# A nanobody against the *E. coli* cryptic mannitol enzyme IIA

The starting design is a 126-residue nanobody: QVQLVESGGGLVQAGGSLRLSCAASGRLLLITIKGWYRQAPGKQRELVAAINNVGSTVYGDFVKGRFTISRGNAKNTVYLQMNSLSVEDTAVYYCAAAYVSPDIRDAADPSGIDYWGQGTQVTVSS

Its target is the mannitol-specific cryptic phosphotransferase enzyme IIA component of *Escherichia coli* O157:H7: MRLSDYFPESSISVIHSAKDWQEAIDFSMVSLLDKNYISENYIQAIKDSTINNGPYYILAPGVAMPHARPECGALKTGMSLTLLEQGVYFPGNDEPIKLLIGLSAADADSHIGAIQALSELLCEEEILEQLLTASSEKQLADIISRG

Modelled complex:
């Protein structure tokens, strides 16, 4: 399964700013919610887990992969990509987050598959820089399609 | 694509201390959990300790405060400080790495580990 196959229509976006980290989570998850990949409880579970456990899903400077356990409301396996032109600070983190890779994995096998597809694209240092400096949804989509 | 190389094992007298090191390399972006597991002959591999990228930890019940997991300055290195060692701690110790997960306590089940080192022998003499 290619990386681009995980991204439903309208799941890649560029947004000017978020009020706070919770709104950034909302922006990152809204396309998955609208397409019934996740329930509303799933979004709340991500926020609750961030407060209780810290932002375990921050992967690199400026890059986060918000997600929760499947039983919290992951209905279908899919991803979203949200680039914030103005980054936002997450709890306990001194670097602003600009790139949010939303993840819904309905089961363990789908989770591993999604993670492996992401890892194959993101293994090149230039790819994260290209994503972080993109200026349009098309540029982001083009990079994702290389995977 | 992820390589884990353990060091620091060996022979140690009961009551003594030993520090294990593990260096991780390769495609580490999505690896946020690192840990130590051990396996004695004829027994199943069991959690010793795990730590994630925000500093949350979990320990096996048998550790009882004697061991401490920590992350190194290099950020791709994980350590296990083992104090008050006894003969029952004799085992092969494996460095382990896993992809990002919401709950570090899932590390108690070795089946969720994505990458293993080759292991280092720890032998505690009486």
């Amino acid at each position: 399964m290619r990386l681009s196959d995980y991204f439903p229509e309208s799941s890649i976006s560029v947004i000017h700013s978020a009020k706070d980290w919770q709104e950034a989570i909302d922006f990152s998850m809204v396309s998955l919610l609208d397409k019934n990949y996740i329930s509303e409880n799933y979004i709340q579970a991500i926020k609750d887990s961030t407060i209780n456990n810290g932002p375990y899903y921050i992967l690199a400077p400026g890059v986060a992969m918000p997600h929760a356990r499947p039983e919290c409301g992951a209905l279908k396996t899919g991803m979203s990509l949200t680039l914030l032109e103005q980054g936002v600070y997450f709890p306990g983190n001194d670097e602003p987050i600009k790139l949010l890779i939303g993840l819904s994995a309905a089961d363990a096998d789908s989770h591993i598959g999604a993670i492996q597809a992401l890892s194959e694209l993101l293994c090149e240092e230039e790819i994260l820089e290209q994503l972080l400096t993109a200026s349009s949804e098309k540029q982001l989509a083009d990079i994702i399609s290389r995977g | 694509q992820v390589q884990l190389v353990e060091s620091g094992g060996g022979l140690v007298q009961a009551g003594g201390s030993l520090r294990l090191s593990c260096a991780a390399s390769g495609r580490l972006l999505l690896i946020t959990i690192k840990g130590w597991y051990r396996q004695a002959p004829g027994k199943q591999r069991e959690l010793v300790a795990a730590i994630n990228n925000v500093g949350s930890t979990v320990y096996g019940d048998f550790v009882k405060g004697r061991f401490t997991i920590s992350r190194g300055n290099a950020k791709n290195t994980v350590y296990l400080q083992m104090n008050s060692l006894s003969v029952e701690d004799t085992a092969v110790y494996y460095c382990a790495a896993a992809y990002v997960s919401p709950d570090i306590r899932d590390a108690a089940d070795p089946s969720g580990i994505d990458y293993w080192g080759q292991g280092t022998q720890v032998t505690v003499s009486s």

All structures and binding changes here are computed, not measured in the lab. Numbering runs sequentially along each chain, without an antibody scheme.

In CDR1, binder Leu29 and Leu30 cover a hydrophobic patch that includes target Leu59, Ile115 and Leu122, while binder Arg27 rests on target Cys123. In CDR2, binder Asn53 hydrogen-bonds to the backbone of target Tyr56 and Ile58. CDR3 lies across target Ile115, Tyr56 and His67, and its Asp103 and Asp106 form salt bridges with target Arg69.

Each trial mutates the best binder so far, called the template, and is compared with it.

## The hydrophobic patch and the loops beside it

Trial 1 combines L30F, S56R, P102A and D106I. Given these mutations, the binder will likely bind the target better. Binder Phe30 keeps the leucine's contacts and also reaches target Leu122, plausibly filling the patch more fully. Binder Arg56 hydrogen-bonds to target Asn53, and binder Ala102 gains a backbone hydrogen bond to target His67, although D106I removes a salt bridge. Credit belongs to the set, which becomes the template.

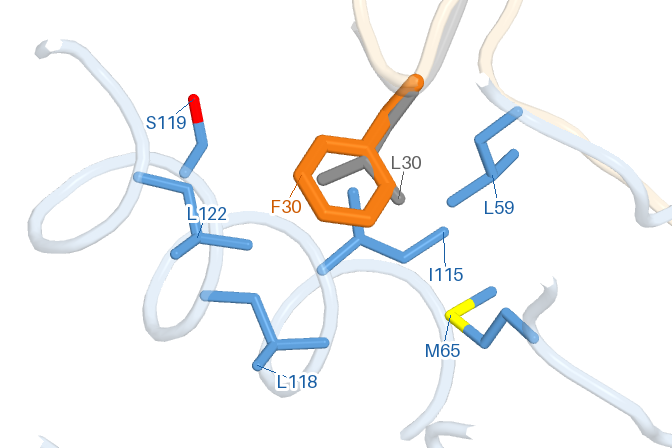
L30F among target Leu59, Met65, Ile115 and Leu122, with the old side chain gray, the new one orange and target residues blue. Dashes in these pictures mark polar contacts in a single prediction; the discussion ignores those that don't recur across predictions.

Trial 2 makes V100P, G112N and D114V, after which the interface is plausibly more stable. Binder Pro100 trades the valine's contacts with target Tyr56, Leu59 and His67 for Met65, keeping its backbone hydrogen bond to target His111. Binder Asn112 now meets target Ile112, while binder Val114 has no lasting contact. All three are carried forward.

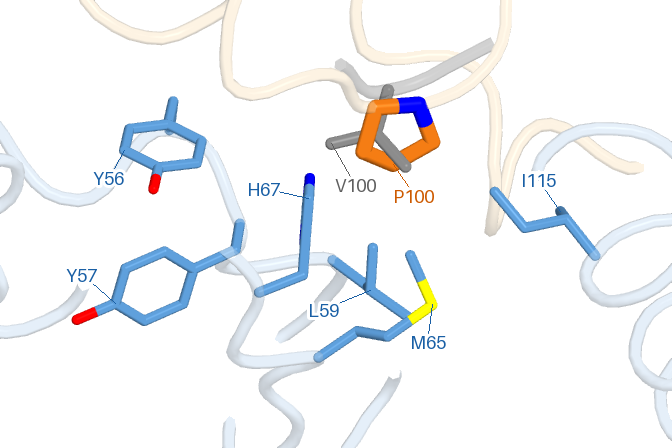
V100P beside target Tyr56, Leu59, Met65 and His67.

Trial 3 introduces R27V, Y99F and D103E. Under these mutations, predicted affinity goes down sharply. Binder Val27 loses the arginine's salt bridge to target Glu125 and its hydrogen bonds to the target backbone at Leu122 and Cys123. Binder Phe99 moves toward target Met65 and His67, and binder Leu29 leaves its leucine partners. A salt bridge from binder Glu103 to target Arg69 apparently cannot compensate.

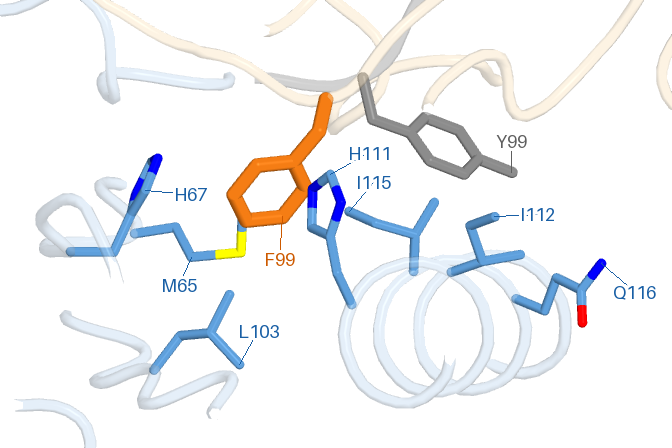
Y99F with target Met65, His67, Ile112, Ile115 and Gln116.

In trial 4, where L29F, V54L and A102L are made, modelled affinity falls steeply. Binder Phe29 retains the leucine's partners and adds target Ala60 and Val63, and binder Leu54 touches what the valine did. Binder Leu102 reaches target Ser49 and moves its backbone hydrogen bond from target His67 to Tyr56. These contacts do not explain the loss.

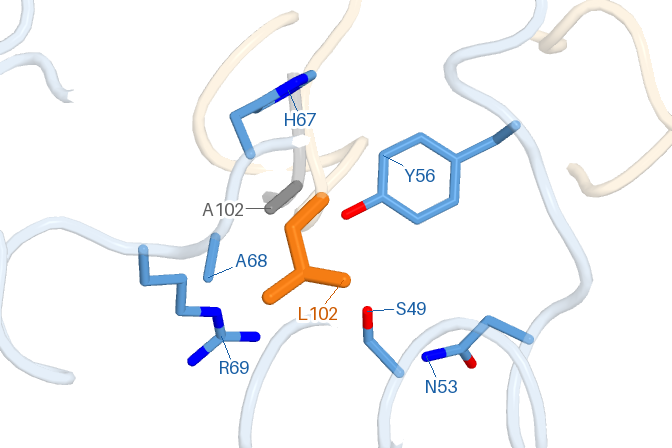
A102L near target Ser49, Tyr56, His67 and Arg69.

Introduced in trial 5, L29D, N52R, V54L and R56S are a major setback for predicted binding. Binder Asp29 only grazes target Leu59, where leucine nestled among target Leu59, Leu122 and Leu128. A carboxylate probably suits this greasy surface poorly. The pose shifts, binder positions 54 and 56 disengage, and binder Phe30 loses target Ile115, Leu118 and Ser119.

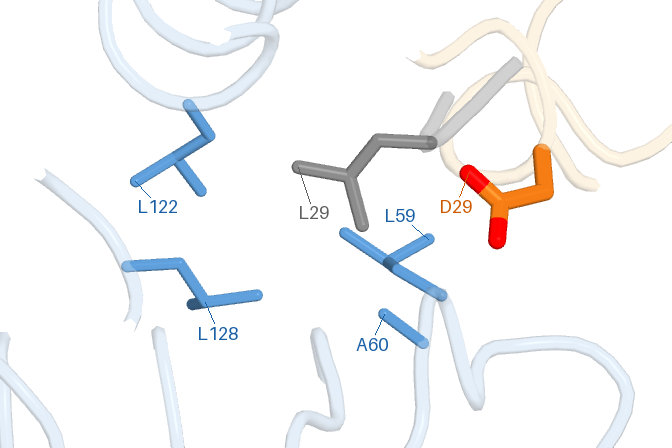
L29D with target Leu59, Ala60, Leu122 and Leu128.

If the binder is given R27L, F30M, S101V and N112M, as in trial 6, it will likely bind far worse. Binder Leu27 cannot reproduce the arginine's polar bonds. Binder Met30 lies on target Ala60 and Pro61, away from the helix that phenylalanine touched. The nanobody changes pose and its Leu29 loses the target leucines, suggesting that CDR1 helps set the orientation.

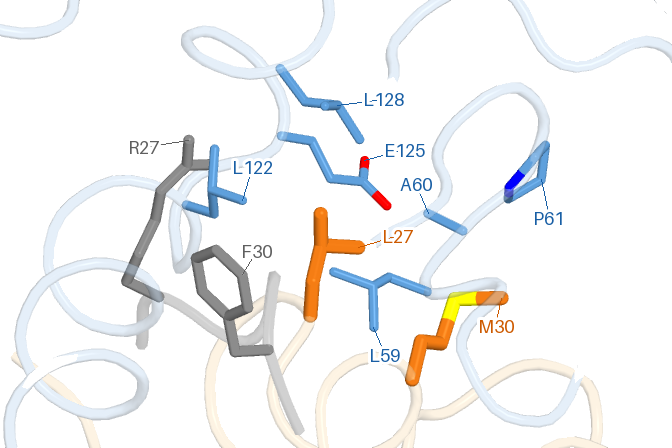
F30M and R27L near target Ala60, Pro61, Glu125 and Leu128, with the old binder laid onto the new pose.

Trial 7 makes F30T, R56A, Y99A and A102F, and the interface is plausibly much less stable. Binder Thr30 hydrogen-bonds to target Ser119 but gives up the ring's hydrophobic contacts. Binder Ala99 keeps only target Ile115, and binder Ala56 loses the bond to target Asn53. Although binder Phe102 adds target Pro70, the patch is probably left poorly covered, since binder Leu29 also lets go.

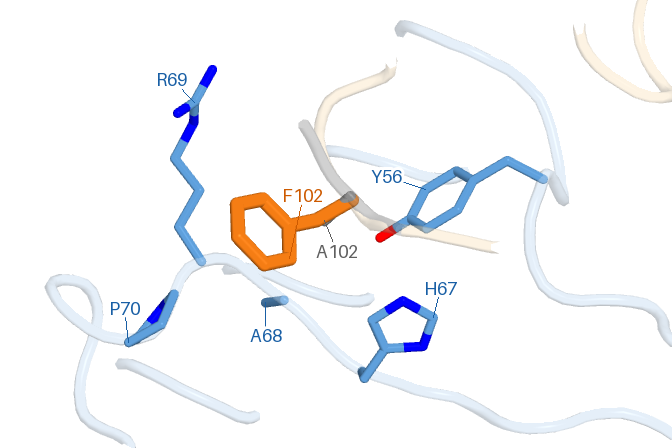
A102F against target Tyr56, His67, Arg69 and Pro70.

Under L29K, F30V and S101L, in trial 8, expected affinity goes far down. Binder Lys29 forms a salt bridge with target Glu125 but leaves target Leu59, and binder Val30 reaches only target Ile115 and Ser119. Binder Leu101 gains target His111, while CDR2 loses contacts. New charge pairs seem a poor substitute for hydrophobic packing here.

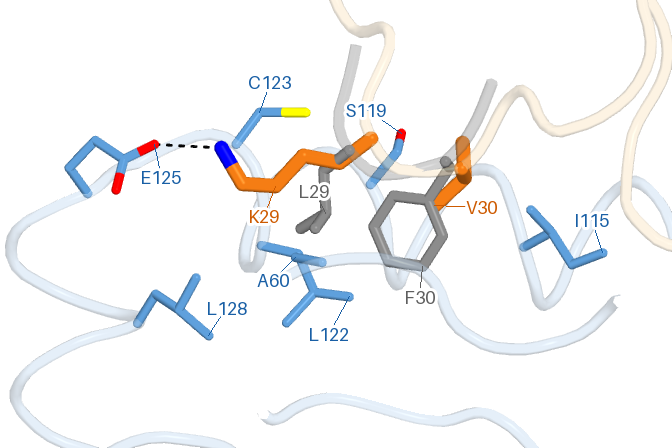
L29K and F30V with target Ile115, Ser119, Leu122 and Glu125.

## CDR2 and the target's Tyr56 loop

In trial 9, where N53M, V54H and R56H are made, computed affinity slips a long way. Binder Met53 touches target Ile58 but lacks the amide that bonded to the target backbone at Tyr56 and Ile58. Binder His54 gains a hydrogen bond to the backbone of target Pro55, while binder His56 loses the one to target Asn53. The missing amide is a plausible cause, though it is not tested alone.

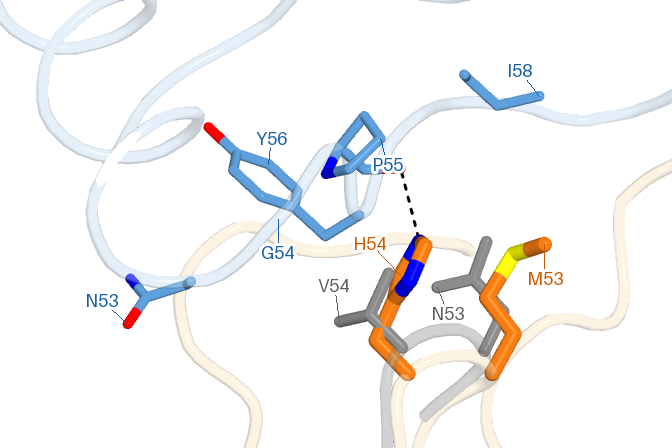
V54H and N53M beside target Pro55, Tyr56 and Ile58.

Introduced in trial 10, K34L, N52D and A107V are a slight improvement for predicted binding. Binder positions 34 and 107 have no lasting target contact before or after, and binder Asp52 only brushes target Tyr56, as asparagine did. Binder Arg56 exchanges its hydrogen bond to target Asn53 for contact with target Tyr56. The contacts offer no clear reason for the gain, but this variant becomes the template.

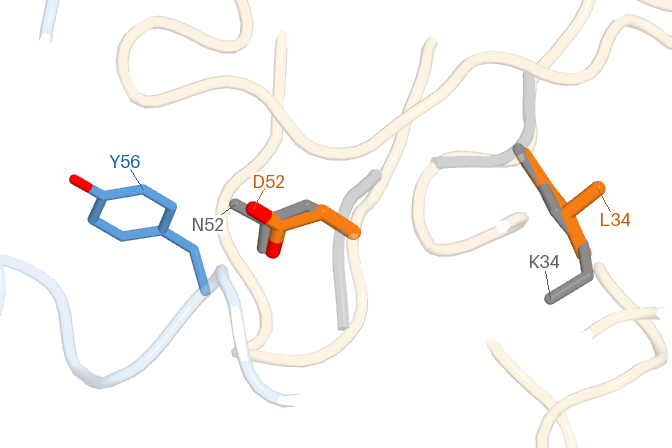
N52D and K34L, shown with target Tyr56.

## CDR3 and the surfaces it shares with the other loops

If the binder is given P100V, R105Q and N112I, as in trial 11, it will likely bind about as before. Binder Val100 returns from target Met65 to Tyr56, Leu59 and His67, keeping the backbone bond to target His111. R105Q removes a positive charge near target Arg69, and N112I brings closer contact with target Ile112. These attractive-looking changes yield no clear net gain, so the template stays.

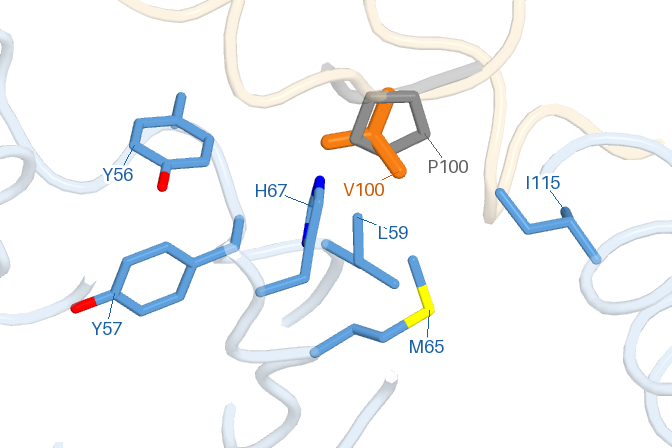
P100V among target Tyr56, Leu59, Met65 and His67.

Trial 12 makes R27H, F30W, S111Y and N112A, leaving the interface plausibly far less stable. Binder His27 loses the arginine's hold on target Cys123 and Glu124. Binder Trp30 abandons target Met65, Ile115, Leu118 and Ser119 and occupies the leucines that binder Leu29 held, so the larger ring may not fit phenylalanine's place. Binder Tyr111 and Ala112 both meet target Ile112, apparently without making up the loss.

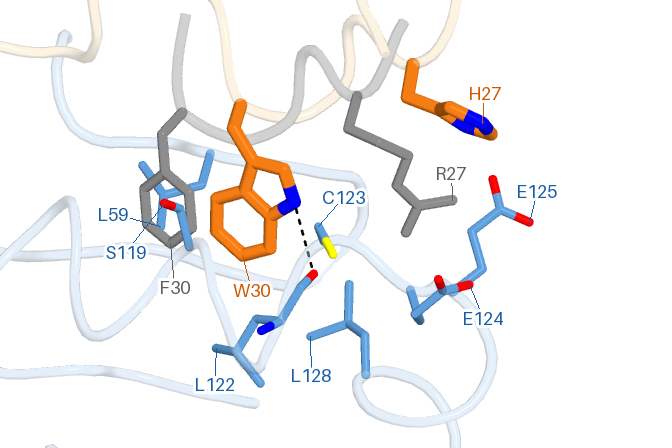
F30W and R27H with target Leu59, Leu122, Cys123 and Leu128.

Under P100V, A102P and I106Y, in trial 13, predicted affinity holds roughly steady. Binder Val100 and Pro102 both add contact with target His67, and binder Tyr106 hydrogen-bonds to target His111, where isoleucine had no partner. Losses elsewhere, including the bond from binder Asn53 to target Ile58, may offset these gains. The template is unchanged.

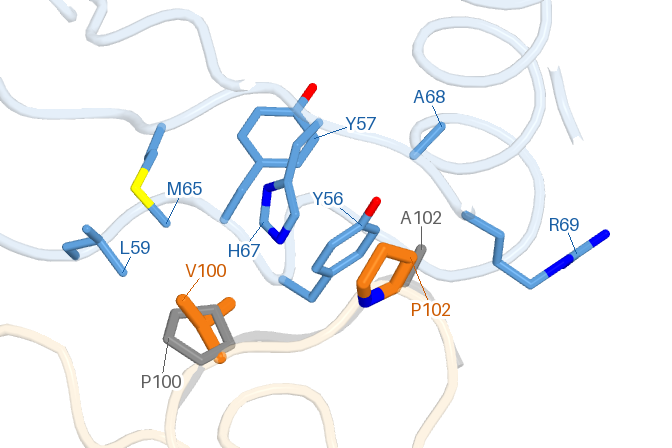
P100V and A102P beside target Tyr56, Met65, His67 and Arg69.

In trial 14, where N53V, A102W and D103R are made, modelled affinity drops sharply. Binder Val53 still touches target Tyr56 but cannot make the asparagine's hydrogen bonds. Binder Trp102 extends to target Pro70. Binder Arg103 loses the aspartate's contact with target Arg69, perhaps because the two arginines repel.

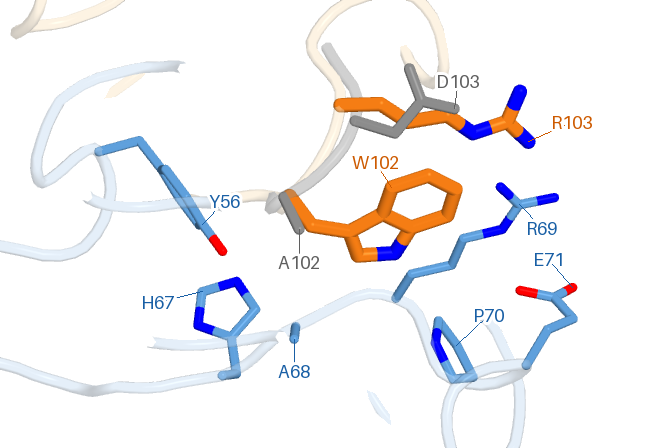
A102W and D103R near target Tyr56, Arg69, Pro70 and Glu71.

Introduced in trial 15, N53F, Y99W and R105V are a large setback for expected binding. Binder Phe53 merely skims target Ile58 and Leu59, without the bonds to the target backbone. Binder Trp99 keeps the tyrosine's partners, and R105V removes a charge whose loss was tolerated in trial 11. Position 53 is therefore the likeliest cause.

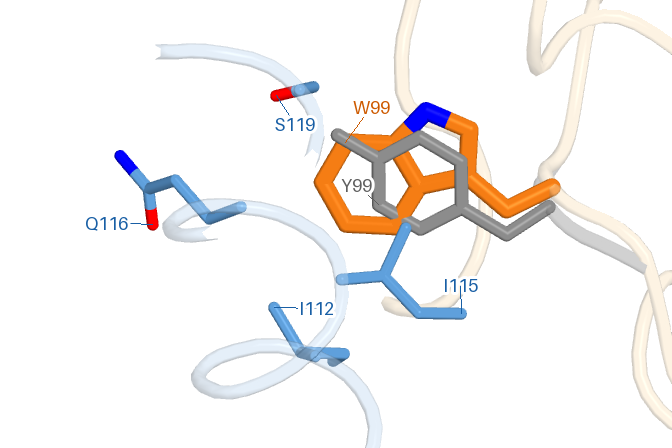
Y99W against target Ile112, Ile115, Gln116 and Ser119.

Given I106Q, A108L and D109N in trial 16, the binder will likely bind much the same. None of these positions has a lasting contact in the template, and afterwards only binder Gln106 grazes the target, at its Ala108. This stretch of CDR3 seems tolerant because it lies mostly outside the interface. The template is retained.

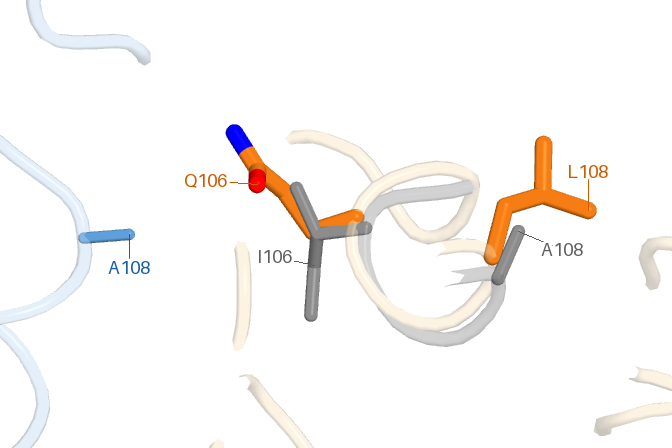
I106Q and A108L, shown with target Ala108.

Trial 17 makes D52L, A102M, S111L and N112L, after which the interface is plausibly much less stable. Binder Met102 adds packing and a backbone hydrogen bond with target His67, while the new leucines contribute little contact. Elsewhere, binder Arg27 and Asn53 lose their bonds to the backbone of target Cys123 and Tyr56, respectively. The harm may thus be indirect, and the mutations are not kept.

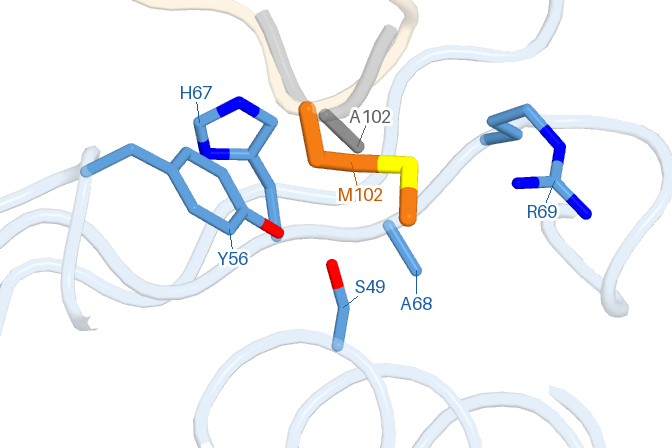
A102M near target Tyr56, His67, Ala68 and Arg69.

## The whole interface

The best design is that of trial 10, carrying L30F, K34L, N52D, S56R, V100P, P102A, D106I, A107V, G112N and D114V. Its interface is confidently modelled, and it is predicted to bind far better than the start.

Its sequence is: QVQLVESGGGLVQAGGSLRLSCAASGRLLFITILGWYRQAPGKQRELVAAIDNVGRTVYGDFVKGRFTISRGNAKNTVYLQMNSLSVEDTAVYYCAAAYPSADIRIVADPSNIVYWGQGTQVTVSS

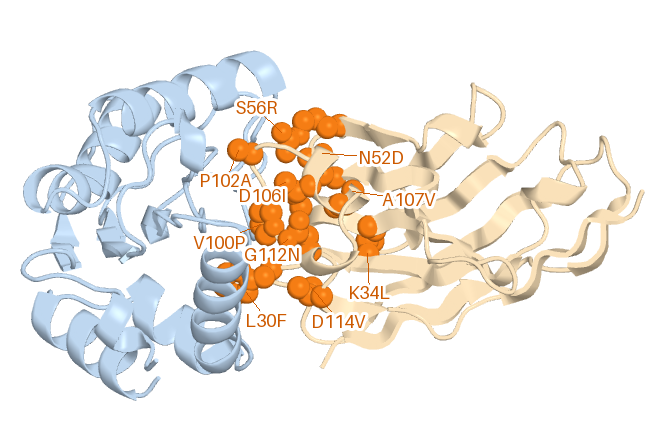
The final complex, with the target pale blue, the binder pale orange and side chains that differ from the start as orange spheres.

Because mutations always come in groups, the preferences at single positions are inferences. On the target's hydrophobic patch, the predictions favor binder Leu29 and Phe30, with binder Tyr99 alongside on the target helix. They also favor two polar anchors: binder Arg27 at the backbone of target Cys123, near the acidic Glu124 and Glu125, and binder Asn53 at the backbone of target Tyr56 and Ile58. Binder Val54 and Arg56 support the second anchor.

In CDR3, the predictions favor compact side chains, proline or valine at 100 and alanine or proline at 102, with binder Asp103 beside target Arg69. Binder positions 105 to 109 accept more variety.

The changes to avoid are charge at binder position 29, a smaller or bulkier replacement for Phe30, loss of either polar anchor, and large side chains at 102. Every variant with one of these is predicted to bind far worse, even when it gains contacts elsewhere.